# Fitting a minibinder to a mycobacterial ATP-binding protein

The target, an ATP-binding protein from Mycobacterium: MTAVSHSHTPTTSLRRVGLADPLTAAGLRHDLGYWLQRVVTPPISATRYADILCSVNEALANCAEHAYDKQPVPGAITLQATYDADRHTVRVCVADHGAWRPPVSDGDDLRGRGLALMQALADRCTVERHPEGTMICLDYDTSPD

The starting design, an 88-residue minibinder: MKFNKKLVKEIIKSLKEVLKENNLEDIQRKLFKAMLKIQDKAVTPSDRELYKILRKIVYKYFDYKIKGDLKKAKNFIKKEIKKLEKLL

A model of the two together, with the target as the first chain:
């Protein structure tokens, strides 16, 4: 039945949508940073904070720099974050509706290196690829040690 | 083609501060902070190219961090500082 009492209140989740451009991507990262500092208890460690912002920045850059590169107008980025205090887990998902392509060496391999960094810094990294868009979700254990 | 020398100097300053740390985790944390700080300051297309250079430095550092090689990681950063100084 209803063991559905969640810690998911408006103060434990964040959802933002914006255009896939560099200024908007940076703003979303800043909003995530402020949200993390406000909601995670006890306060998130400086190291974990840096890891989360850096890895999510790579996901945001993927959207802003590449997801819509064959379109005249950029589409949307959706940033969604949840904090589960009982499990000490932060989950951040970044979604677009563009065309995802595997990393290529055209120019360099920044996209491939960004994904590798996300995978190394997050405790779980899930990538869902569809013709209609991509969602990257990153999970982090914020347990106080 | 020509980089903002103020921003190049700021990157160099940040990397020198990173070298003051004596473990791989603190270096990583400071490098990530520096990268995001420079991203926020990168306004022009050439600024964004400088930011990309810093991102590549961070990615290469991470290769050494995974291997646990503090000495090579710091030597790599020292070499990258010297390359950046040539842009001044």
């Amino acid at each position: 039945m209803t063991a559905v009492s969640h810690s998911h209140t408006p103060t434990t989740s964040l959802r933002r949508v914006g255009l896939a451009d560099p200024l908007t991507a940076a703003g979303l990262r800043h909003d995530l940073g402020y949200w993390l500092q406000r909601v995670v208890t006890p306060p998130i460690s400086a190291t974990r904070y840096a890891d989360i912002l850096c890895s999510v920045n790579e996901a945001l850059a993927n959207c802003a720099e590449h997801a819509y590169d064959k379109q005249p107008v950029p589409g949307a980025i959706t940033l969604q974050a949840t904090y589960d205090a009982d499990r000490h887990t932060v989950r951040v998902c970044v979604a677009d509706h563009g065309a995802w392509r595997p990393p290529v060496s055209d120019g360099d391999d920044l996209r491939g290196r960004g994904l590798a960094l996300m995978q190394a810094l997050a405790d779980r990294c899930t990538v869902e690829r569809h013709p209609e868009g991509t969602m990257i979700c990153l999970d982090y254990d914020t347990s106080p040690d | 083609m020509k980089f903002n020398k103020k921003l190049v100097k700021e990157i160099i300053k940040s990397l020198k501060e990173v070298l003051k740390e004596n473990n791989l985790e603190d270096i990583q944390r400071k490098l990530f902070k520096a990268m995001l700080k420079i991203q926020d300051k990168a306004v022009t297309p050439s600024d964004r190219e400088l930011y990309k250079i810093l991102r590549k430095i961070v990615y290469k550092y991470f290769d050494y961090k995974i291997k646990g090689d503090l000495k090579k990681a710091k030597n790599f950063i020292k070499k990258e500082i010297k390359k950046l100084e040539k842009l001044l």

The binder's second and third helices lay against a helical site on the target. Target residues Leu53, Cys54, Leu117 and Leu121 offered nonpolar surface, while Arg29, His30, Asp51, Asn57, Glu58, Glu65 and Arg113 supplied charges and hydrogen-bonding groups. Each trial edited the baseline, the best design up to that point. However plausible they look, all structures and binding effects here were computed, not measured.

## The polar contacts of helices 2 and 3

Trial 1, D40I/D63E, was predicted to impair binding severely. Binder Asp40 had formed a salt bridge with target Arg29 and a hydrogen bond to target His30, neither of which an isoleucine side chain can make. Glu63 retained the charge that had paired with target Arg113, but had a longer reach. No reliable pose emerged to separate the two effects.

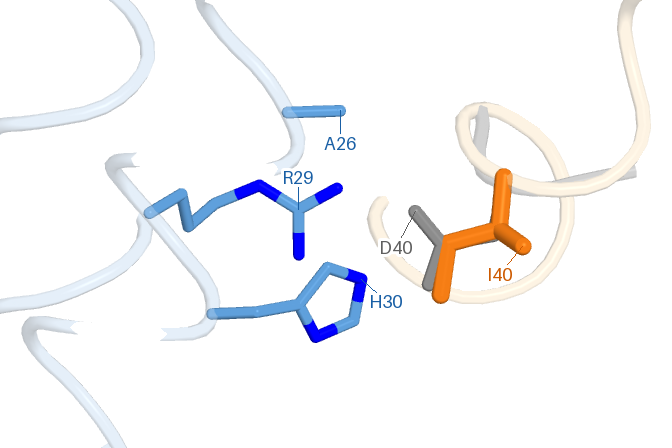
D40I overlaid on the baseline pose, with the old side chain in gray, the new one in orange and target Ala26, Arg29 and His30 in blue. Throughout, dashed lines are the polar contacts of just the one model drawn; the description keeps to bonds found in a majority of the models.

In trial 2, Q28I/R55V was predicted to be strongly deleterious, and the binder's placement became uncertain. Binder Gln28 had hydrogen-bonded to target Asp51, and binder Arg55 had bridged target Glu58 and Glu65. Both replacements were nonpolar, probably leaving those acids without partners.

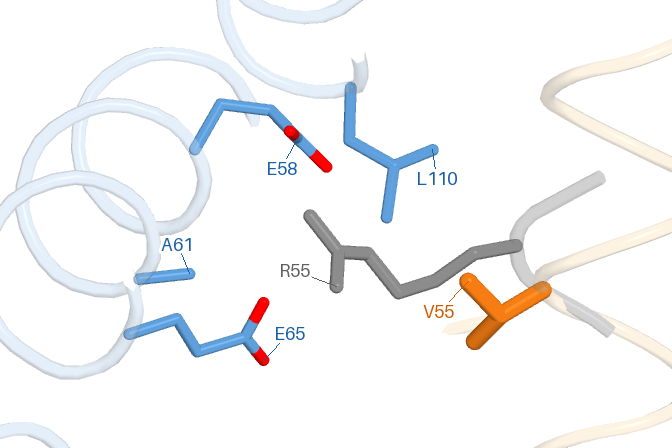
R55V beside target Glu58, Ala61, Glu65 and Leu110.

Q28E/D40A, in trial 3, was predicted to weaken binding greatly, with no trustworthy pose. Glu28 may have been repelled by target Asp51, while Ala40 lacked the carboxylate that had engaged target Arg29 and His30.

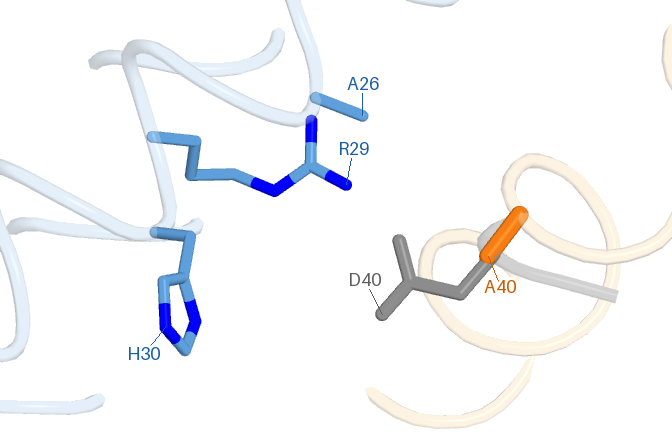
D40A near target Ala26, Arg29 and His30.

Trial 4 tested D40E alone, which was predicted to impair binding sharply. Glutamate preserved the charge and added just one methylene, yet the complex could not be modelled with confidence. Target Arg29 and His30 apparently called for aspartate's length as well as its charge.

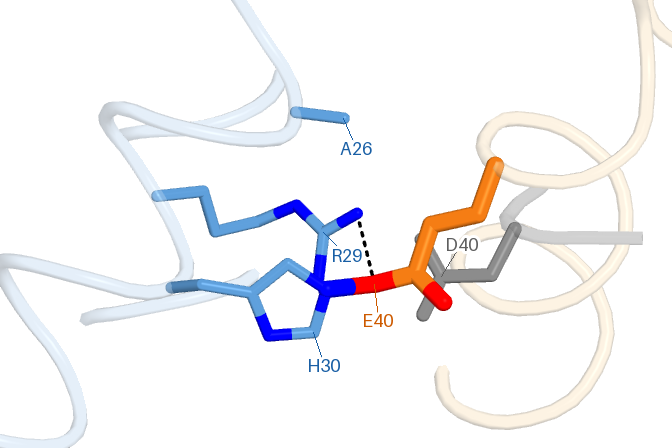
D40E with target Ala26, Arg29 and His30.

For Q28F/D40W in trial 5, the effect was predicted to be highly deleterious. Bulky aromatics replaced the binder's polar links to target Asp51, Arg29 and His30. Lost bonds or crowding could have been responsible, but there was no dependable pose to show which.

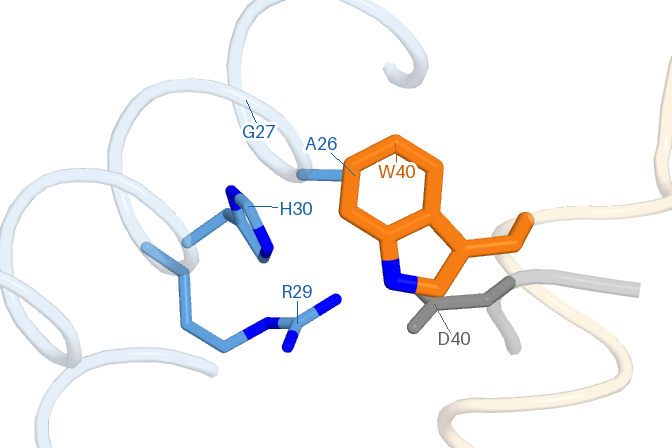
D40W alongside target Ala26, Gly27, Arg29 and His30.

## The Leu121 patch and the Glu65 edge

Trial 6, F32L/F62I, was predicted to be neutral. Binder Leu32 still packed against target Ala50, Cys54 and Leu121, though no longer Asp51. Ile62 held on to target Leu117 but gave up Ala120 and Leu121. New contacts from binder Met35 and Leu36 to target Cys54 may have compensated for the smaller side chains. The baseline stayed unchanged.

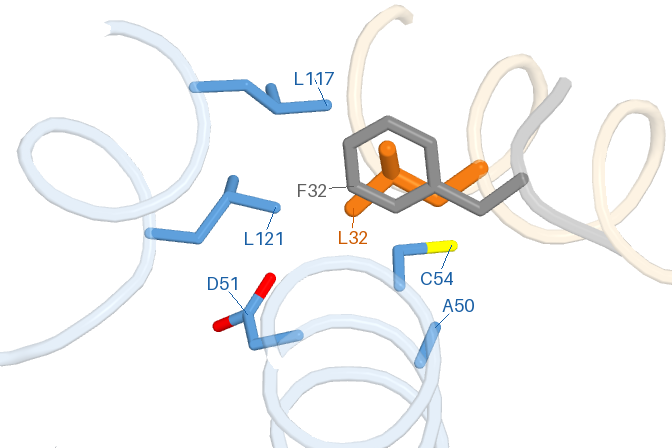
F32L among target Ala50, Asp51, Cys54, Leu117 and Leu121.

K33A/R48Y, in trial 7, was predicted to improve binding. Neither original residue had touched the target consistently, nor did Ala33. Binder Tyr48, however, packed against target Pro22 and Glu65 and hydrogen-bonded to the latter. That suggested the tyrosine had usefully extended the interface, although it was never tested alone. Elsewhere, binder Asp40 gained packing against target His30, and binder Lys56 lost its salt bridge to target Asp108. Both edits entered the baseline.

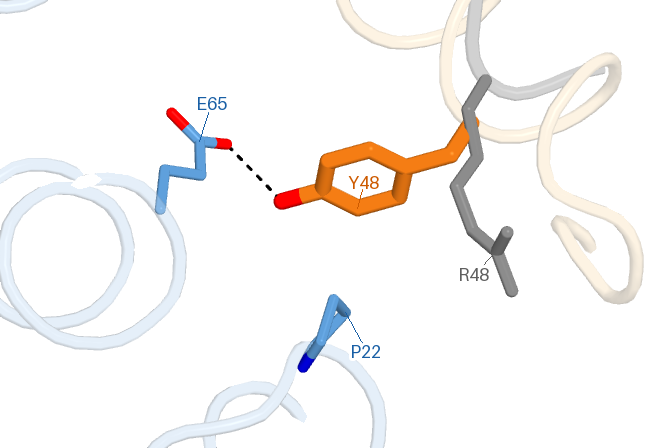
R48Y next to target Pro22 and Glu65.

## Around target Asn57 and Glu58

In trial 8, Y59R was predicted to weaken binding. Binder Tyr59 had packed against target Glu58, Leu110, Arg113, Gly114 and Leu117, hydrogen-bonding to Glu58 and, through a backbone contact, Arg113. Arginine made a salt bridge with Glu58 but packed only against Arg113, and binder contacts with target Ala46 and Asp51 also disappeared. An ion pair seemed a poor trade for the ring's broad coverage.

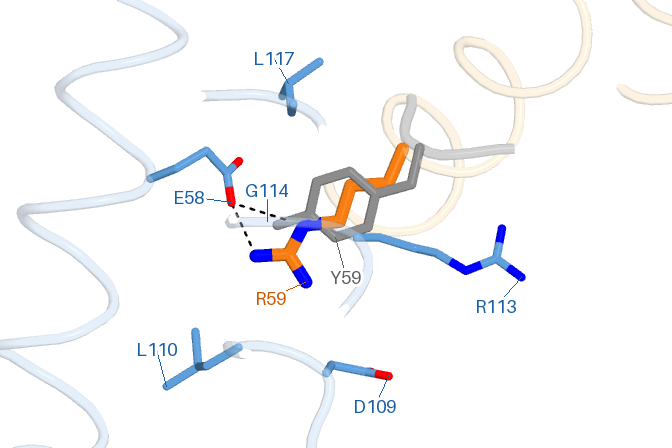
Y59R amid target Glu58, Leu110, Arg113, Gly114 and Leu117.

Trial 9's Q39E was predicted to be strongly deleterious. Binder Gln39 had hydrogen-bonded to target Arg29 and Asn57. Glutamate still bonded to Asn57 and formed a salt bridge with Arg29, so the local contacts did not explain so large a drop. Farther away, the binder lost contacts with target Ala46, Asp51 and Gly114, perhaps reflecting a shifted fit.

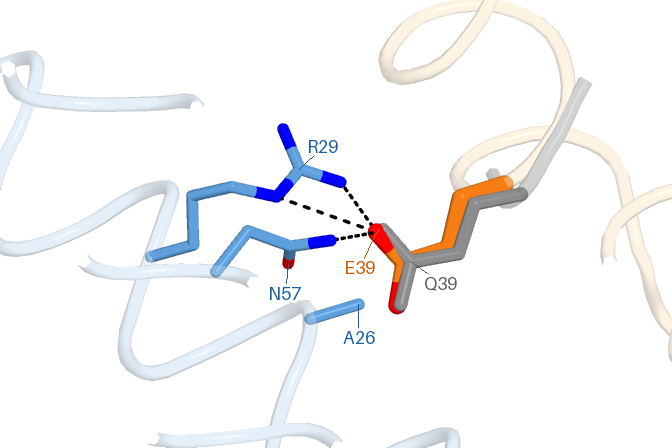
Q39E with target Ala26, Arg29 and Asn57.

With L36Q/R55A, trial 10 was predicted to impair binding heavily and yielded no convincing pose. Binder Leu36 had packed against target Arg29, Leu53 and Asn57, a spot that may suit a polar amide poorly. Alanine at 55 also removed the charge needed for this baseline's salt bridge to target Glu65.

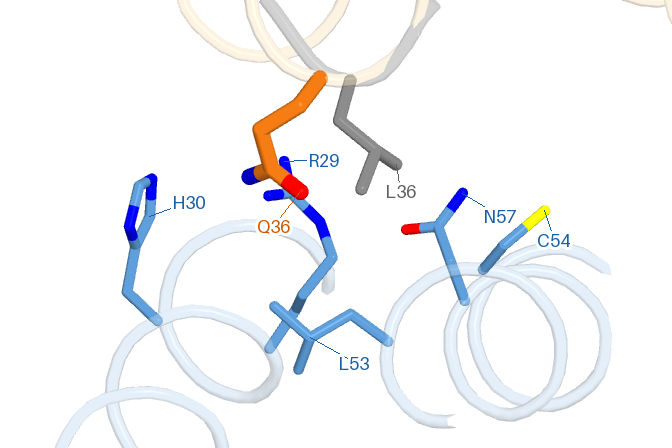
L36Q overlaid on the baseline pose, near target Arg29, Leu53, Cys54 and Asn57.

Trial 11 combined Y51L/Y59E and was predicted to weaken binding drastically, leaving the pose unresolved. Leucine could not supply binder Tyr51's hydrogen bond to target Asn57. Glu59 replaced a well-packed ring with an acid where target Glu58 lay close, a plausible source of repulsion, though either edit could have contributed.

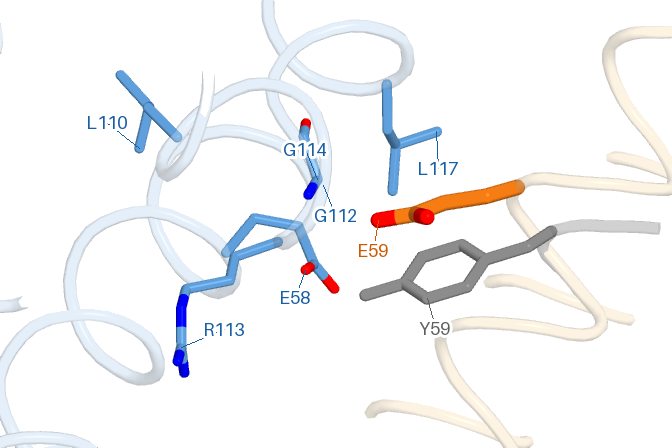
Y59E near target Glu58, Leu110, Arg113, Gly114 and Leu117.

L36F, in trial 12, was predicted to strengthen binding. Binder Phe36 retained leucine's packing against target Arg29, Leu53 and Asn57 and also reached Cys54, while binder Gln39 picked up target Ala26. The larger nonpolar side chain probably filled the space more completely. It was carried forward.

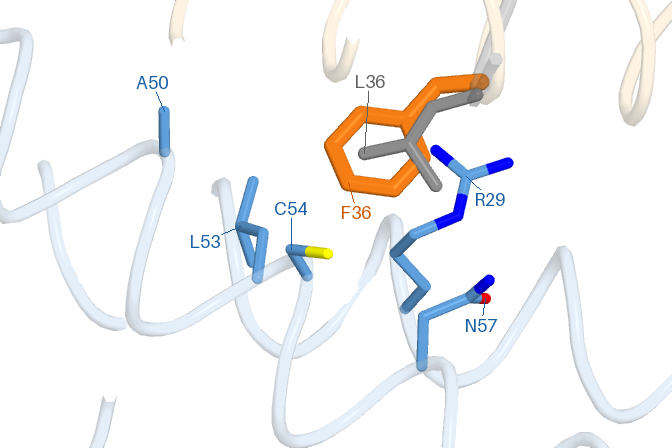
L36F among target Arg29, Ala50, Leu53, Cys54 and Asn57.

Trial 13, Q39T, was predicted to be very deleterious. Binder Thr39 only grazed target Arg29, losing glutamine's hydrogen bonds to Arg29 and Asn57 and its packing against Ala26. Threonine is polar too, but was probably too short to stand in for the amide.

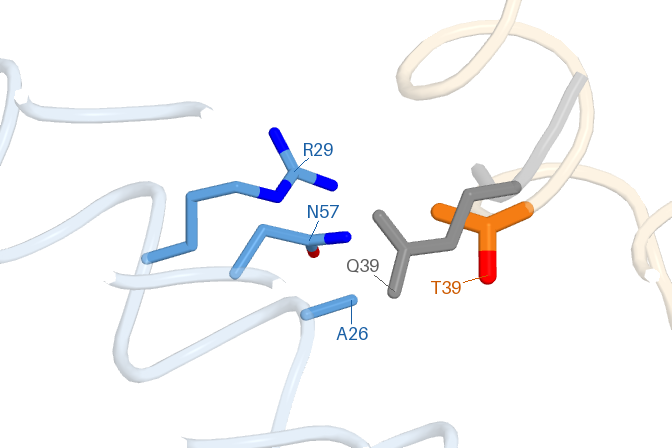
Q39T beside target Ala26, Arg29 and Asn57.

## The face from Ala50 to Leu117

In trial 14, Y51F/F62V was predicted to be beneficial. Binder Phe51 gave up the hydrogen bond to target Asn57 and packed against Ala61, while Val62 touched only Leu117. Binder Val58 also gained target Leu117, and the binder's own Arg29 reached target Ala50, although binder Tyr59 lost its backbone hydrogen bond with target Arg113. Trimming both side chains may have let the helices settle more snugly. The pair joined the baseline, its individual contributions unknown.

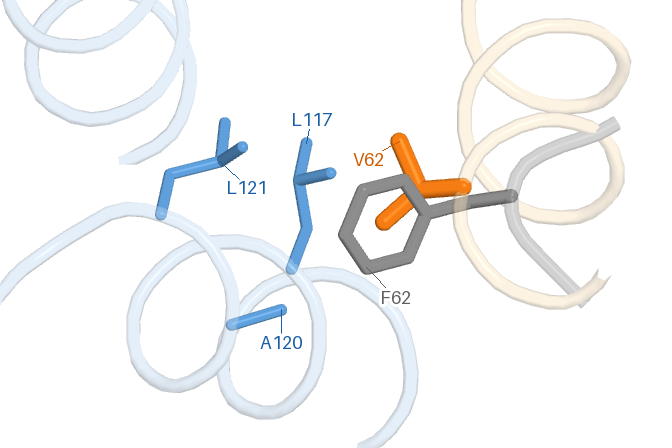
F62V facing target Leu117, Ala120 and Leu121.

F32I/F36Y, in trial 15, was predicted to impair binding greatly. Binder Ile32 kept target Cys54 but lost Ala50 and Leu121. Tyr36 stopped packing against Cys54 and instead hydrogen-bonded to the backbone of target Leu53 and Cys54. Other binder residues lost packing against target His30, Ala50 and Leu117, so accommodating the hydroxyl may have disturbed the wider fit.

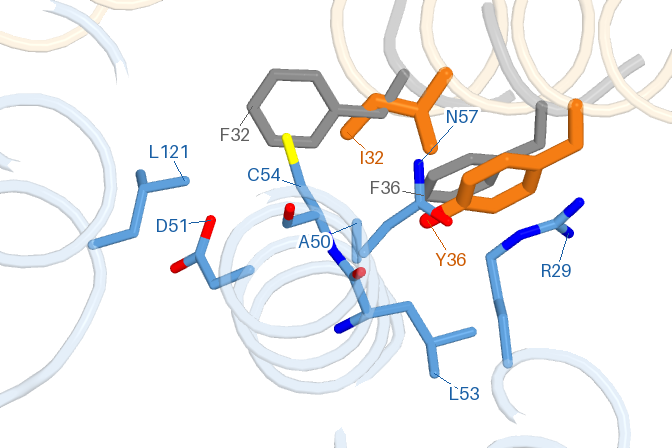
F36Y and F32I with target Arg29, Ala50, Leu53, Cys54, Asn57 and Leu121.

Trial 16, E25T/F32I, was predicted to be roughly neutral and was not kept. Binder Thr25 packed against target Thr47, which glutamate had only brushed. Ile32 held target Ala50 and Cys54 but lost Leu121, and binder Val58 lost target Leu117. Isoleucine's acceptance here pointed toward Tyr36 as the problem in trial 15, unless Thr25 was masking a cost.

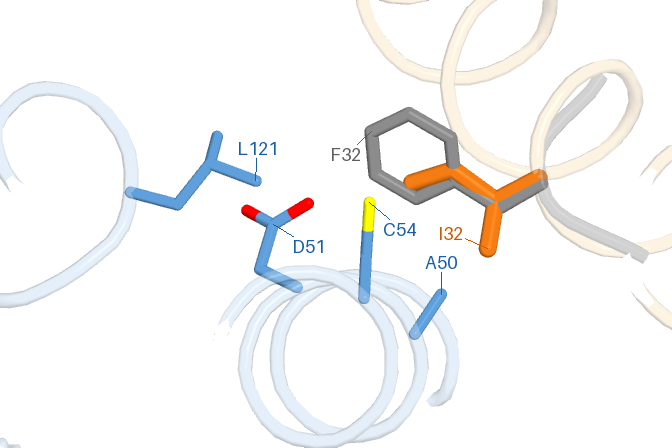
F32I near target Ala50, Asp51, Cys54 and Leu121.

## The Arg29 and Glu65 flanks

In trial 17, Q39N/R55T was predicted to weaken binding severely, and no credible pose was found. Binder Asn39 had glutamine's amide but may have lacked the reach for target Arg29 and Asn57. Thr55 could not replace arginine's salt bridges to target Glu58 and Glu65.

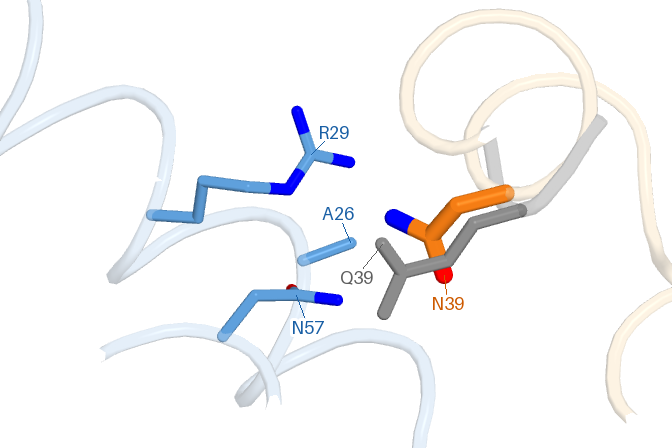
Q39N overlaid on the baseline pose, beside target Ala26, Arg29 and Asn57.

## What the target wants

The best design came from trial 14 and carried K33A/L36F/R48Y/Y51F/F62V. It was predicted to improve binding greatly over the start, with a confidently modelled interface.

Its sequence: MKFNKKLVKEIIKSLKEVLKENNLEDIQRKLFAAMFKIQDKAVTPSDYELFKILRKIVYKYVDYKIKGDLKKAKNFIKKEIKKLEKLL

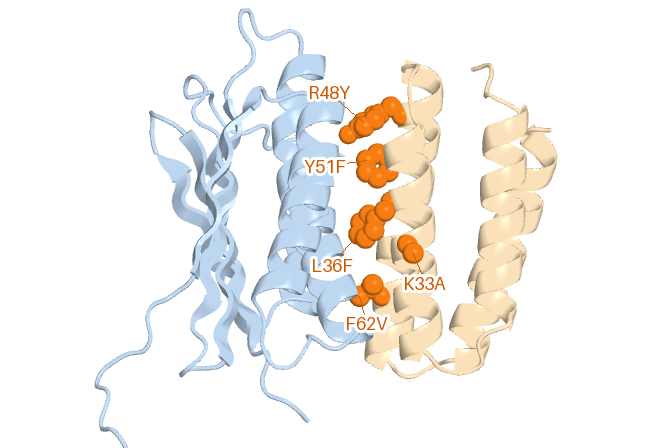
The whole final complex, with the target in pale blue, the binder in pale orange and side chains that differ from the start as orange spheres.

The predictions favored precise polar contacts on helix 2: binder Gln39 for target Arg29 and Asn57, and binder Asp40 for target Arg29 and His30. Even conservative replacements there fared badly. They also supported keeping binder Arg55 opposite target Glu58 and Glu65, and binder Gln28 opposite target Asp51, though neither was edited alone.

For packing, they favored binder Phe36 against target Leu53 and Cys54, and binder Tyr59 across target Glu58, Arg113, Gly114 and Leu117. Binder Tyr48 by target Pro22 and Glu65, Phe51 by target Ala61 and Val62 by target Leu117 each arrived in a beneficial pair. Binder position 32 appeared to accept several hydrophobic shapes.

The changes to avoid, by these predictions, were resizing or recharging binder residues 39 and 40, removing the positive charge at 55, placing a polar group at 36 and exchanging the ring at 59 for a charged side chain.